# Side-chain preferences of a minibinder against a Mesorhizobium DUF982 protein

The target is a DUF982 domain-containing protein from Mesorhizobium.

Target sequence: MMDNKPFEKPVVVELGHVGKYREIRSTQETAECLMTVWPLNRGPRHRDALDTCLKVLEGYRSTADARRALVEAAKESDVLVPEERLSDGRLPEDKLPEGKLPQGKLH

Starting minibinder sequence: MSEEERRFVRKVFVFLGKLYEKYGDPDEEDQEEIAEQAEEFIEEEGKKVLDEEEIEHAKVSIRSLIFETDNDLLARLMRYLLENQ

This is the structural model for those sequences.
Amino acid sequence: MMDNKPFEKPVVVELGHVGKYREIRSTQETAECLMTVWPLNRGPRHRDALDTCLKVLEGYRSTADARRALVEAAKESDVLVPEERLSDGRLPEDKLPEGKLPQGKLH
Amino acid sequence: MSEEERRFVRKVFVFLGKLYEKYGDPDEEDQEEIAEQAEEFIEEEGKKVLDEEEIEHAKVSIRSLIFETDNDLLARLMRYLLENQ
């Protein structure tokens, strides 16, 4: 079954309250978010992503297609957290949240 | 998203999936009944996990999903998610 294959890189979105991040790592998780907690300012990219998720789960499309569709839907709804913020630690402008996050990561 | 929020999302899907099984191929009047029941479920289950603004947003979001997405697409996705338990 191809339904649980993880994405090459997770997609991080900000859903709900400010600072509430969701790391989306699979086609299944993509569908769950798109169907329940997605913002009201959705459009055609949201519909494309749902259709793509179904095709991936059916084995017709690749998980890379689902990831790409998710990124486009997140851009459309302005909830995408850029990869730069995750990998480089580069500070954006003056709007950086106060304080450095504690190191909660183990191993 | 917290574990309680993830569980809430899952409960909504299970509830909605059962409704679509009950109605089979819902027409527009059935879709309104489904939306009303889903909104009530979100209100009751969501108030422990979400604030009032988030609950209202979820209710509007699920209603839009029901009326704007093909029944076949929704039913197949929900069935997959339920079976992948």

Nothing here has been measured in an assay; all structures and effects on binding are computed predictions.

## Binder helices 3 and 4 and the loop between them

With H57R in place, the binder appears in the prediction to match the starting design. The histidine, on helix 3, rests against target loop residues P39 and L40, whereas the arginine hydrogen-bonds to the backbone of target G16. One interaction plausibly offsets the other. The starting design remains the template, meaning the best design so far, on which each trial is built.

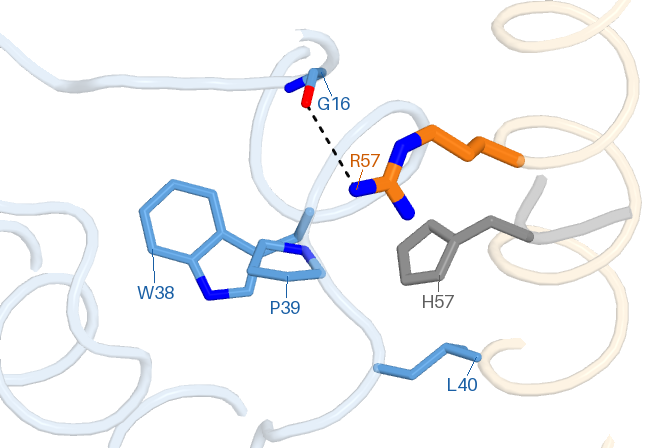
H57R near target G16, W38, P39 and L40, with the old side chain in gray, the new one in orange and target residues in blue. Throughout, dashed lines are the polar contacts of just the one model drawn; only those that persist from model to model count as bonds in the text.

The modeled complex suggests that R76M, on helix 4, does not change binding relative to the template. The arginine lies against target L54 and forms a salt bridge with target E58. Methionine keeps only the nonpolar contact, which implies that the charge pair is dispensable. The template retains R76.

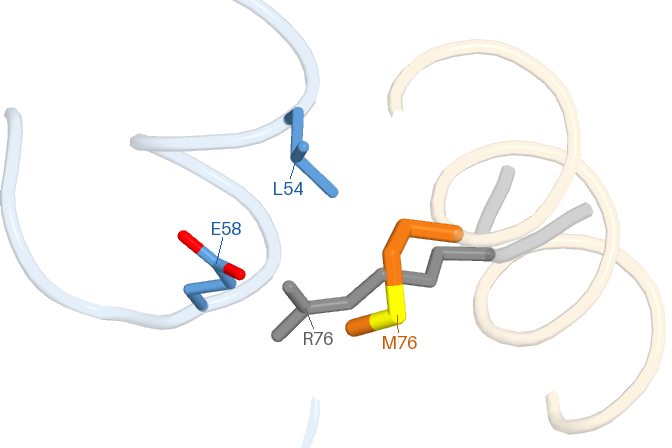
R76M beside target L54 and E58.

In the E54Q variant, predicted recognition of the target is about equal to that of the template. The helix 3 glutamate leans on target H17, while the neutral glutamine only grazes target K20. A hydrogen bond to the backbone of target W38 also passes from binder S61 to binder H57, perhaps preserving the hold on that loop. The substitution is not kept.

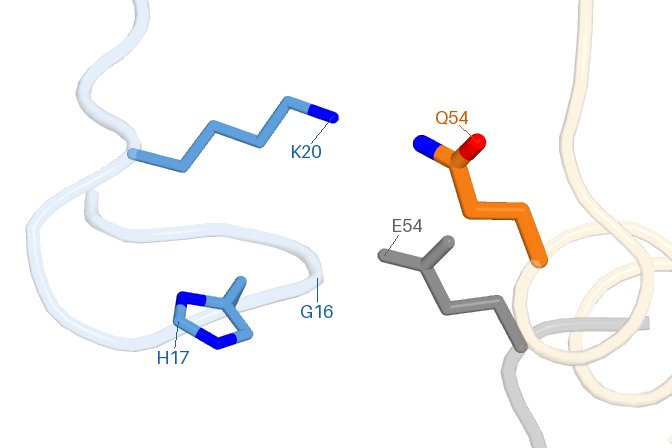
E54Q with target G16, H17 and K20.

The binder with T69L is predicted to match the template. In the loop after helix 3, threonine makes only marginal contact with target L50, and the larger leucine settles against target R47. Binder H57 again takes over the bond to the target W38 backbone, while binder S61 turns to the backbone of target M35. These rearrangements bring no evident net benefit, and T69 stays.

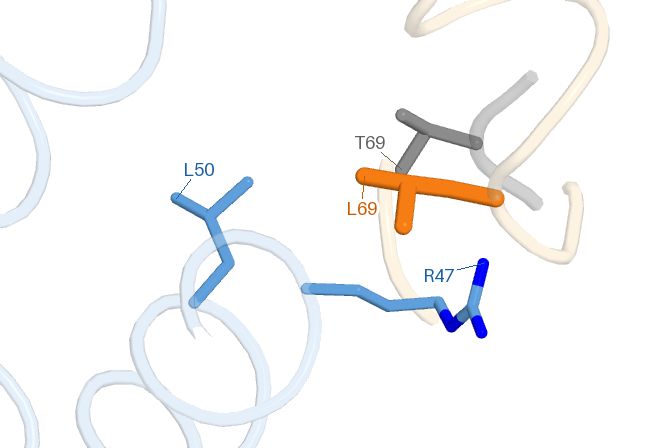
T69L next to target R47 and L50.

## The periphery of the interface

The model suggests that R6W leaves affinity for the target where it was. On helix 1, the arginine has no persistent partner, whereas tryptophan lies across target E29, E32 and C33. The largely acidic character of this patch may make it a poor place to bury an aromatic ring. The template is unchanged.

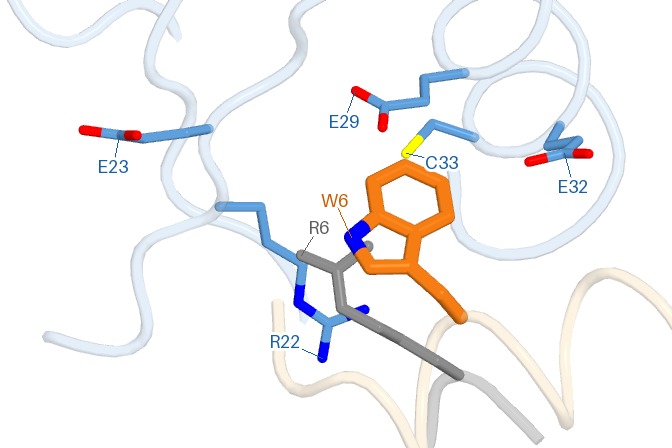
R6W with target R22, E23, E29, E32 and C33.

The binder bearing E68R is expected to engage the target about as tightly as the template does. This helix 3 side chain skims target R42 as glutamate and target R47 as arginine. A positive charge near arginines could be repulsive, but both contacts are probably too slight for the reversal to matter. E68 is retained.

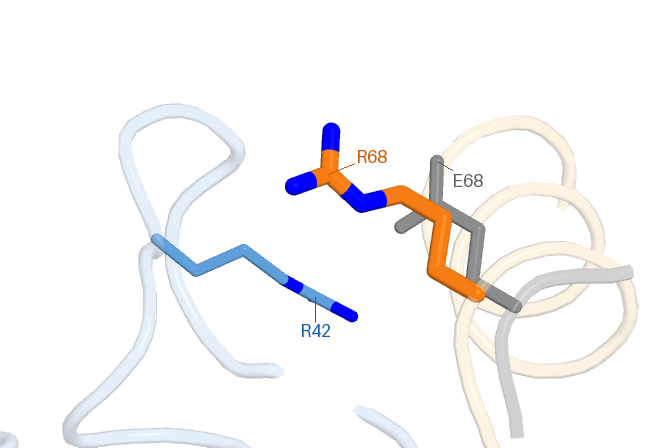
E68R near target R42.

With M1I in place, the modeled binder appears to be on a par with the template. Methionine at the binder's N terminus only brushes target R22, and isoleucine sits against it more fully. Binder F13 meanwhile loses contact with target T36, so a small gain may be cancelled by a small loss. The substitution is set aside.

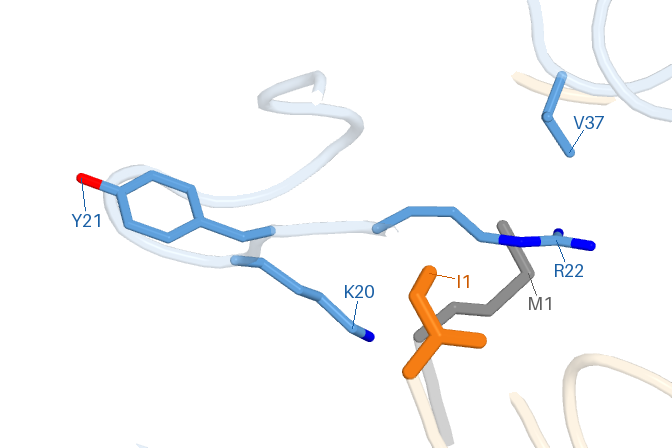
Binder M1I with target K20, Y21, R22 and V37.

The modeled complex suggests that N84H, near the binder's C terminus, neither tightens nor loosens binding. The asparagine hydrogen-bonds to target D3, but histidine finds no lasting partner, and binder F13 again parts from target T36. A hydrogen bond between two chain ends may be worth little, since such segments are often mobile and well solvated. The template keeps N84.

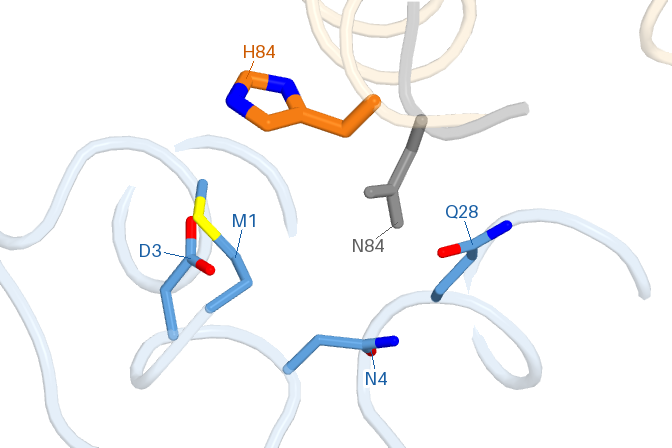
N84H with target M1, D3, N4 and Q28.

In the N84K variant, computed recognition of the target is likewise level with that of the template. Lysine gives up the bond to target D3 and makes only glancing contact with target M1 and M2. The two substitutions together support the inference that this bond contributes little, and neither is carried forward.

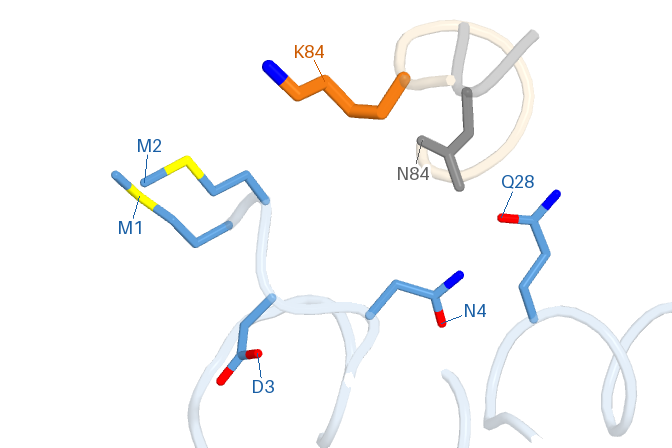
N84K with target M1, M2, D3, N4 and Q28.

## Around target K20 and the helix bearing M35

The binder with F13W performs like the template in the prediction. From helix 1, phenylalanine covers E32, M35 and T36 on a target helix, whereas tryptophan retains only M35. The larger ring thus reaches less of the helix, and the contacts do not explain why this carries no apparent cost. Tryptophan is not adopted.

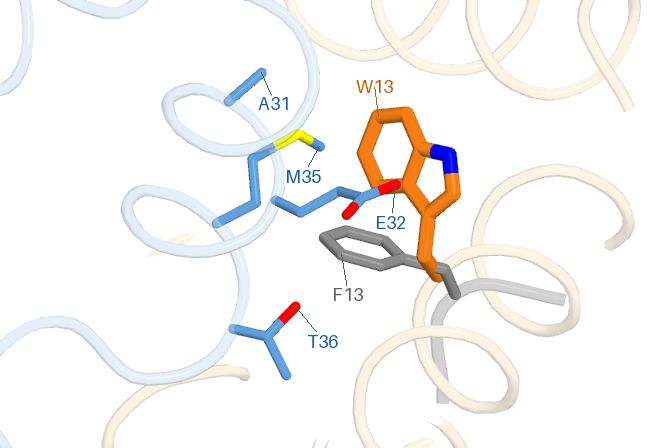
F13W facing target A31, E32, M35 and T36.

The model suggests that E5G leaves affinity essentially as before. Glycine removes the helix 1 side chain that forms a salt bridge with target K20 and offers no contact in return. Salt bridges often yield little net energy because water solvates the separate charges well, which may be the case here. E5 stays in the template.

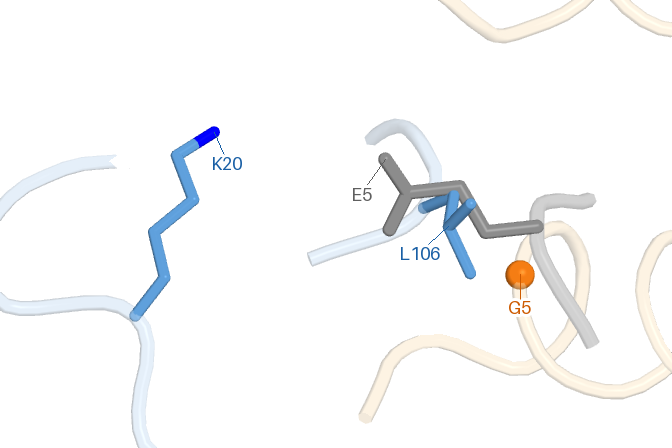
E5G with target K20 and L106.

The binder bearing E54A is predicted to hold the target as tightly as the template does. Shortening this helix 3 side chain removes its contact with target H17, and binder S61 loses its hydrogen bond to the target W38 backbone. Taken with E54Q, the result suggests that neither the charge nor the length of residue 54 matters much in this background. The template is again unchanged.

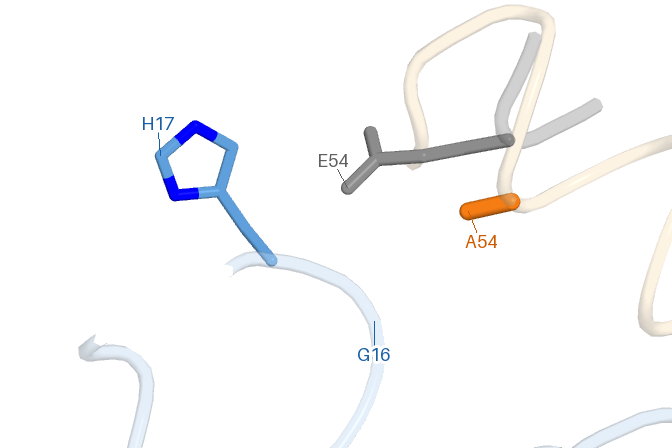
E54A near target G16 and H17.

With F13L in place, the binder appears in the model to outbind the template. Leucine meets the same target residues as phenylalanine, namely E32, M35 and T36, so the identity of the partners does not explain the gain. A smaller, branched aliphatic side chain may fit this helical surface more comfortably than a rigid ring, which would agree with the lack of benefit from tryptophan. The F13L variant becomes the template.

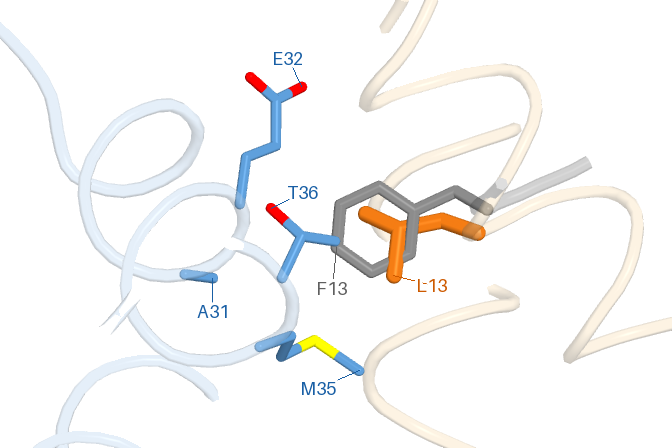
F13L facing target A31, E32, M35 and T36.

The modeled complex suggests that L81F tightens binding relative to this new template. On helix 4, leucine contacts target Q28 and A31, and phenylalanine keeps both while extending to target E32. The small side chain of target A31 probably leaves room for a broad ring to lie along the helix. Exchanging leucine and phenylalanine is therefore favored in opposite directions at binder positions 13 and 81, which points to local shape as the likely cause. The template now carries F13L/L81F.

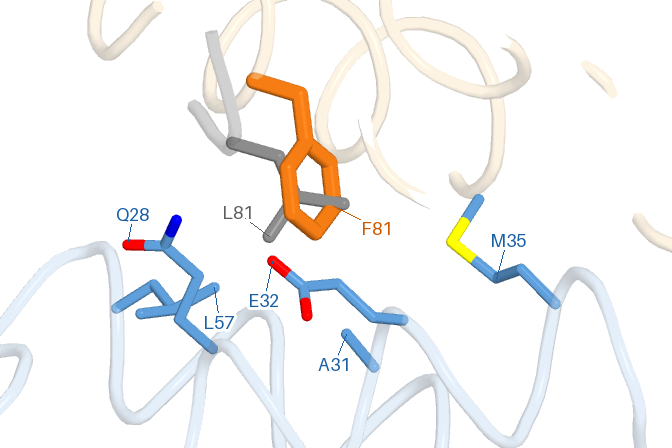
L81F with target Q28, A31, E32, M35 and L57.

## Binder helix 3 and the target segment from T36 to R42

In the S64M variant, predicted recognition of the target is comparable to that of the template. Serine scarcely reaches target R42, while methionine lies against both L40 and R42 of the target loop, and binder Y80 gains a contact with target M2. The cost of ordering a flexible side chain may cancel the benefit of the added packing. S64 is retained.

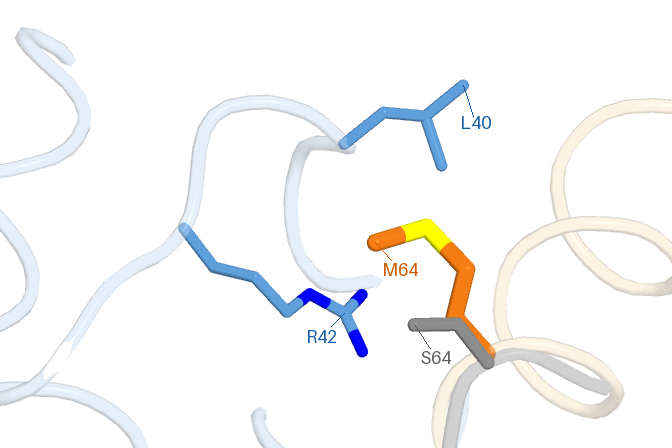
S64M beside target L40 and R42.

The binder with V60R is predicted to outbind the template. Both side chains rest on target L40, and the arginine forms no salt bridge with the target. The new contacts arise one helical turn away, where binder H57 hydrogen-bonds to the backbone of target V37 and meets target P39. The aliphatic stem of arginine may stand in for valine while letting helix 3 sit more favorably against the target. The template becomes F13L/V60R/L81F.

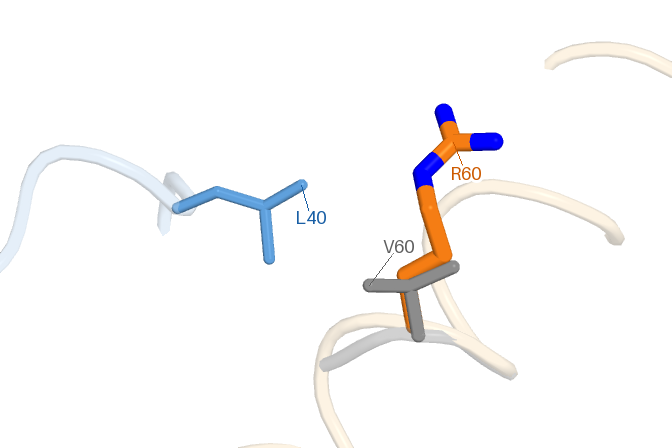
V60R next to target L40.

The model suggests that A58M leaves affinity for the target higher than that of the template. Alanine is only just within reach of target T36, whereas the longer methionine fits against it, presumably filling space at the interface. The gain comes despite the loss of binder E5's salt bridge to target K20, binder H57's contact with target P39 and binder S61's hydrogen bond to the target T36 backbone. Nonpolar burial here seems to outweigh those interactions, and A58M is carried forward.

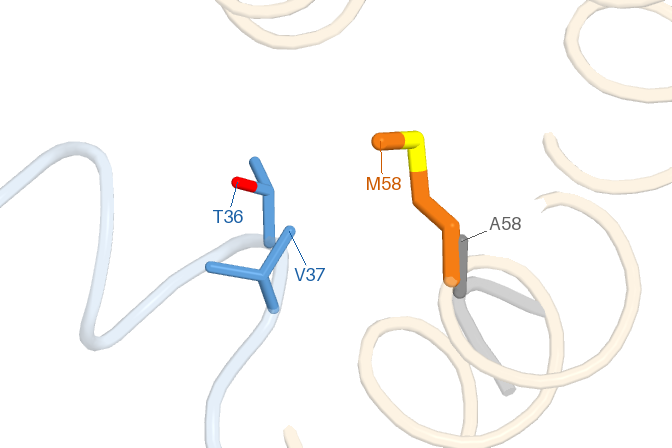
A58M beside target T36 and V37.

## The interface as a whole

The best design of the series is F13L/A58M/V60R/L81F. It is predicted to be far better than the starting design, and its interface is modeled with confidence.

Final sequence: MSEEERRFVRKVLVFLGKLYEKYGDPDEEDQEEIAEQAEEFIEEEGKKVLDEEEIEHMKRSIRSLIFETDNDLLARLMRYFLENQ

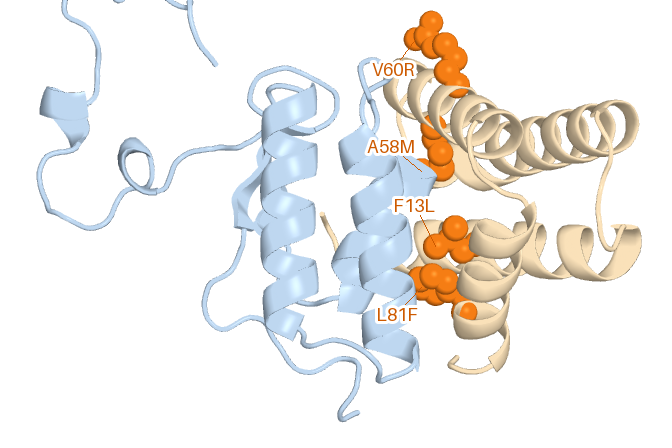
The whole final complex, with the target in pale blue, the binder in pale orange and the side chains that differ from the start as orange spheres.

The predictions favor a binder that covers two target helices with well-fitted, mostly nonpolar side chains. On the first, target M35 is surrounded by binder L13, L65, L77 and M78, and target T36 by binder V9, L13, M58 and I62, while binder F81 spans target Q28, A31 and E32. On the second, target L50, L54 and L57 are covered by binder L73, R76, L77 and Y80. Many of these binder positions are not varied in the trials, so their importance is inferred from the structure alone.

Polar side chains border this core. Binder H57 and S61 hydrogen-bond to the target W38 backbone, and binder R6, R10, E54, D70 and R76 pair with target E29, E32, K20, R47 and E58, respectively. The peripheral polar interactions examined, at binder positions 5, 76 and 84, each appear dispensable.

The clearest predicted preferences in the binder are for a compact aliphatic residue such as leucine at 13, a longer nonpolar one such as methionine at 58, arginine over valine at 60 and an aromatic ring at 81. The predictions argue against aromatic bulk at 13 and against a side chain at 58 as short as alanine. They also give no reason to pursue extra hydrophobic contact at binder positions 1, 6, 64 or 69, where fuller packing leaves expected binding about the same.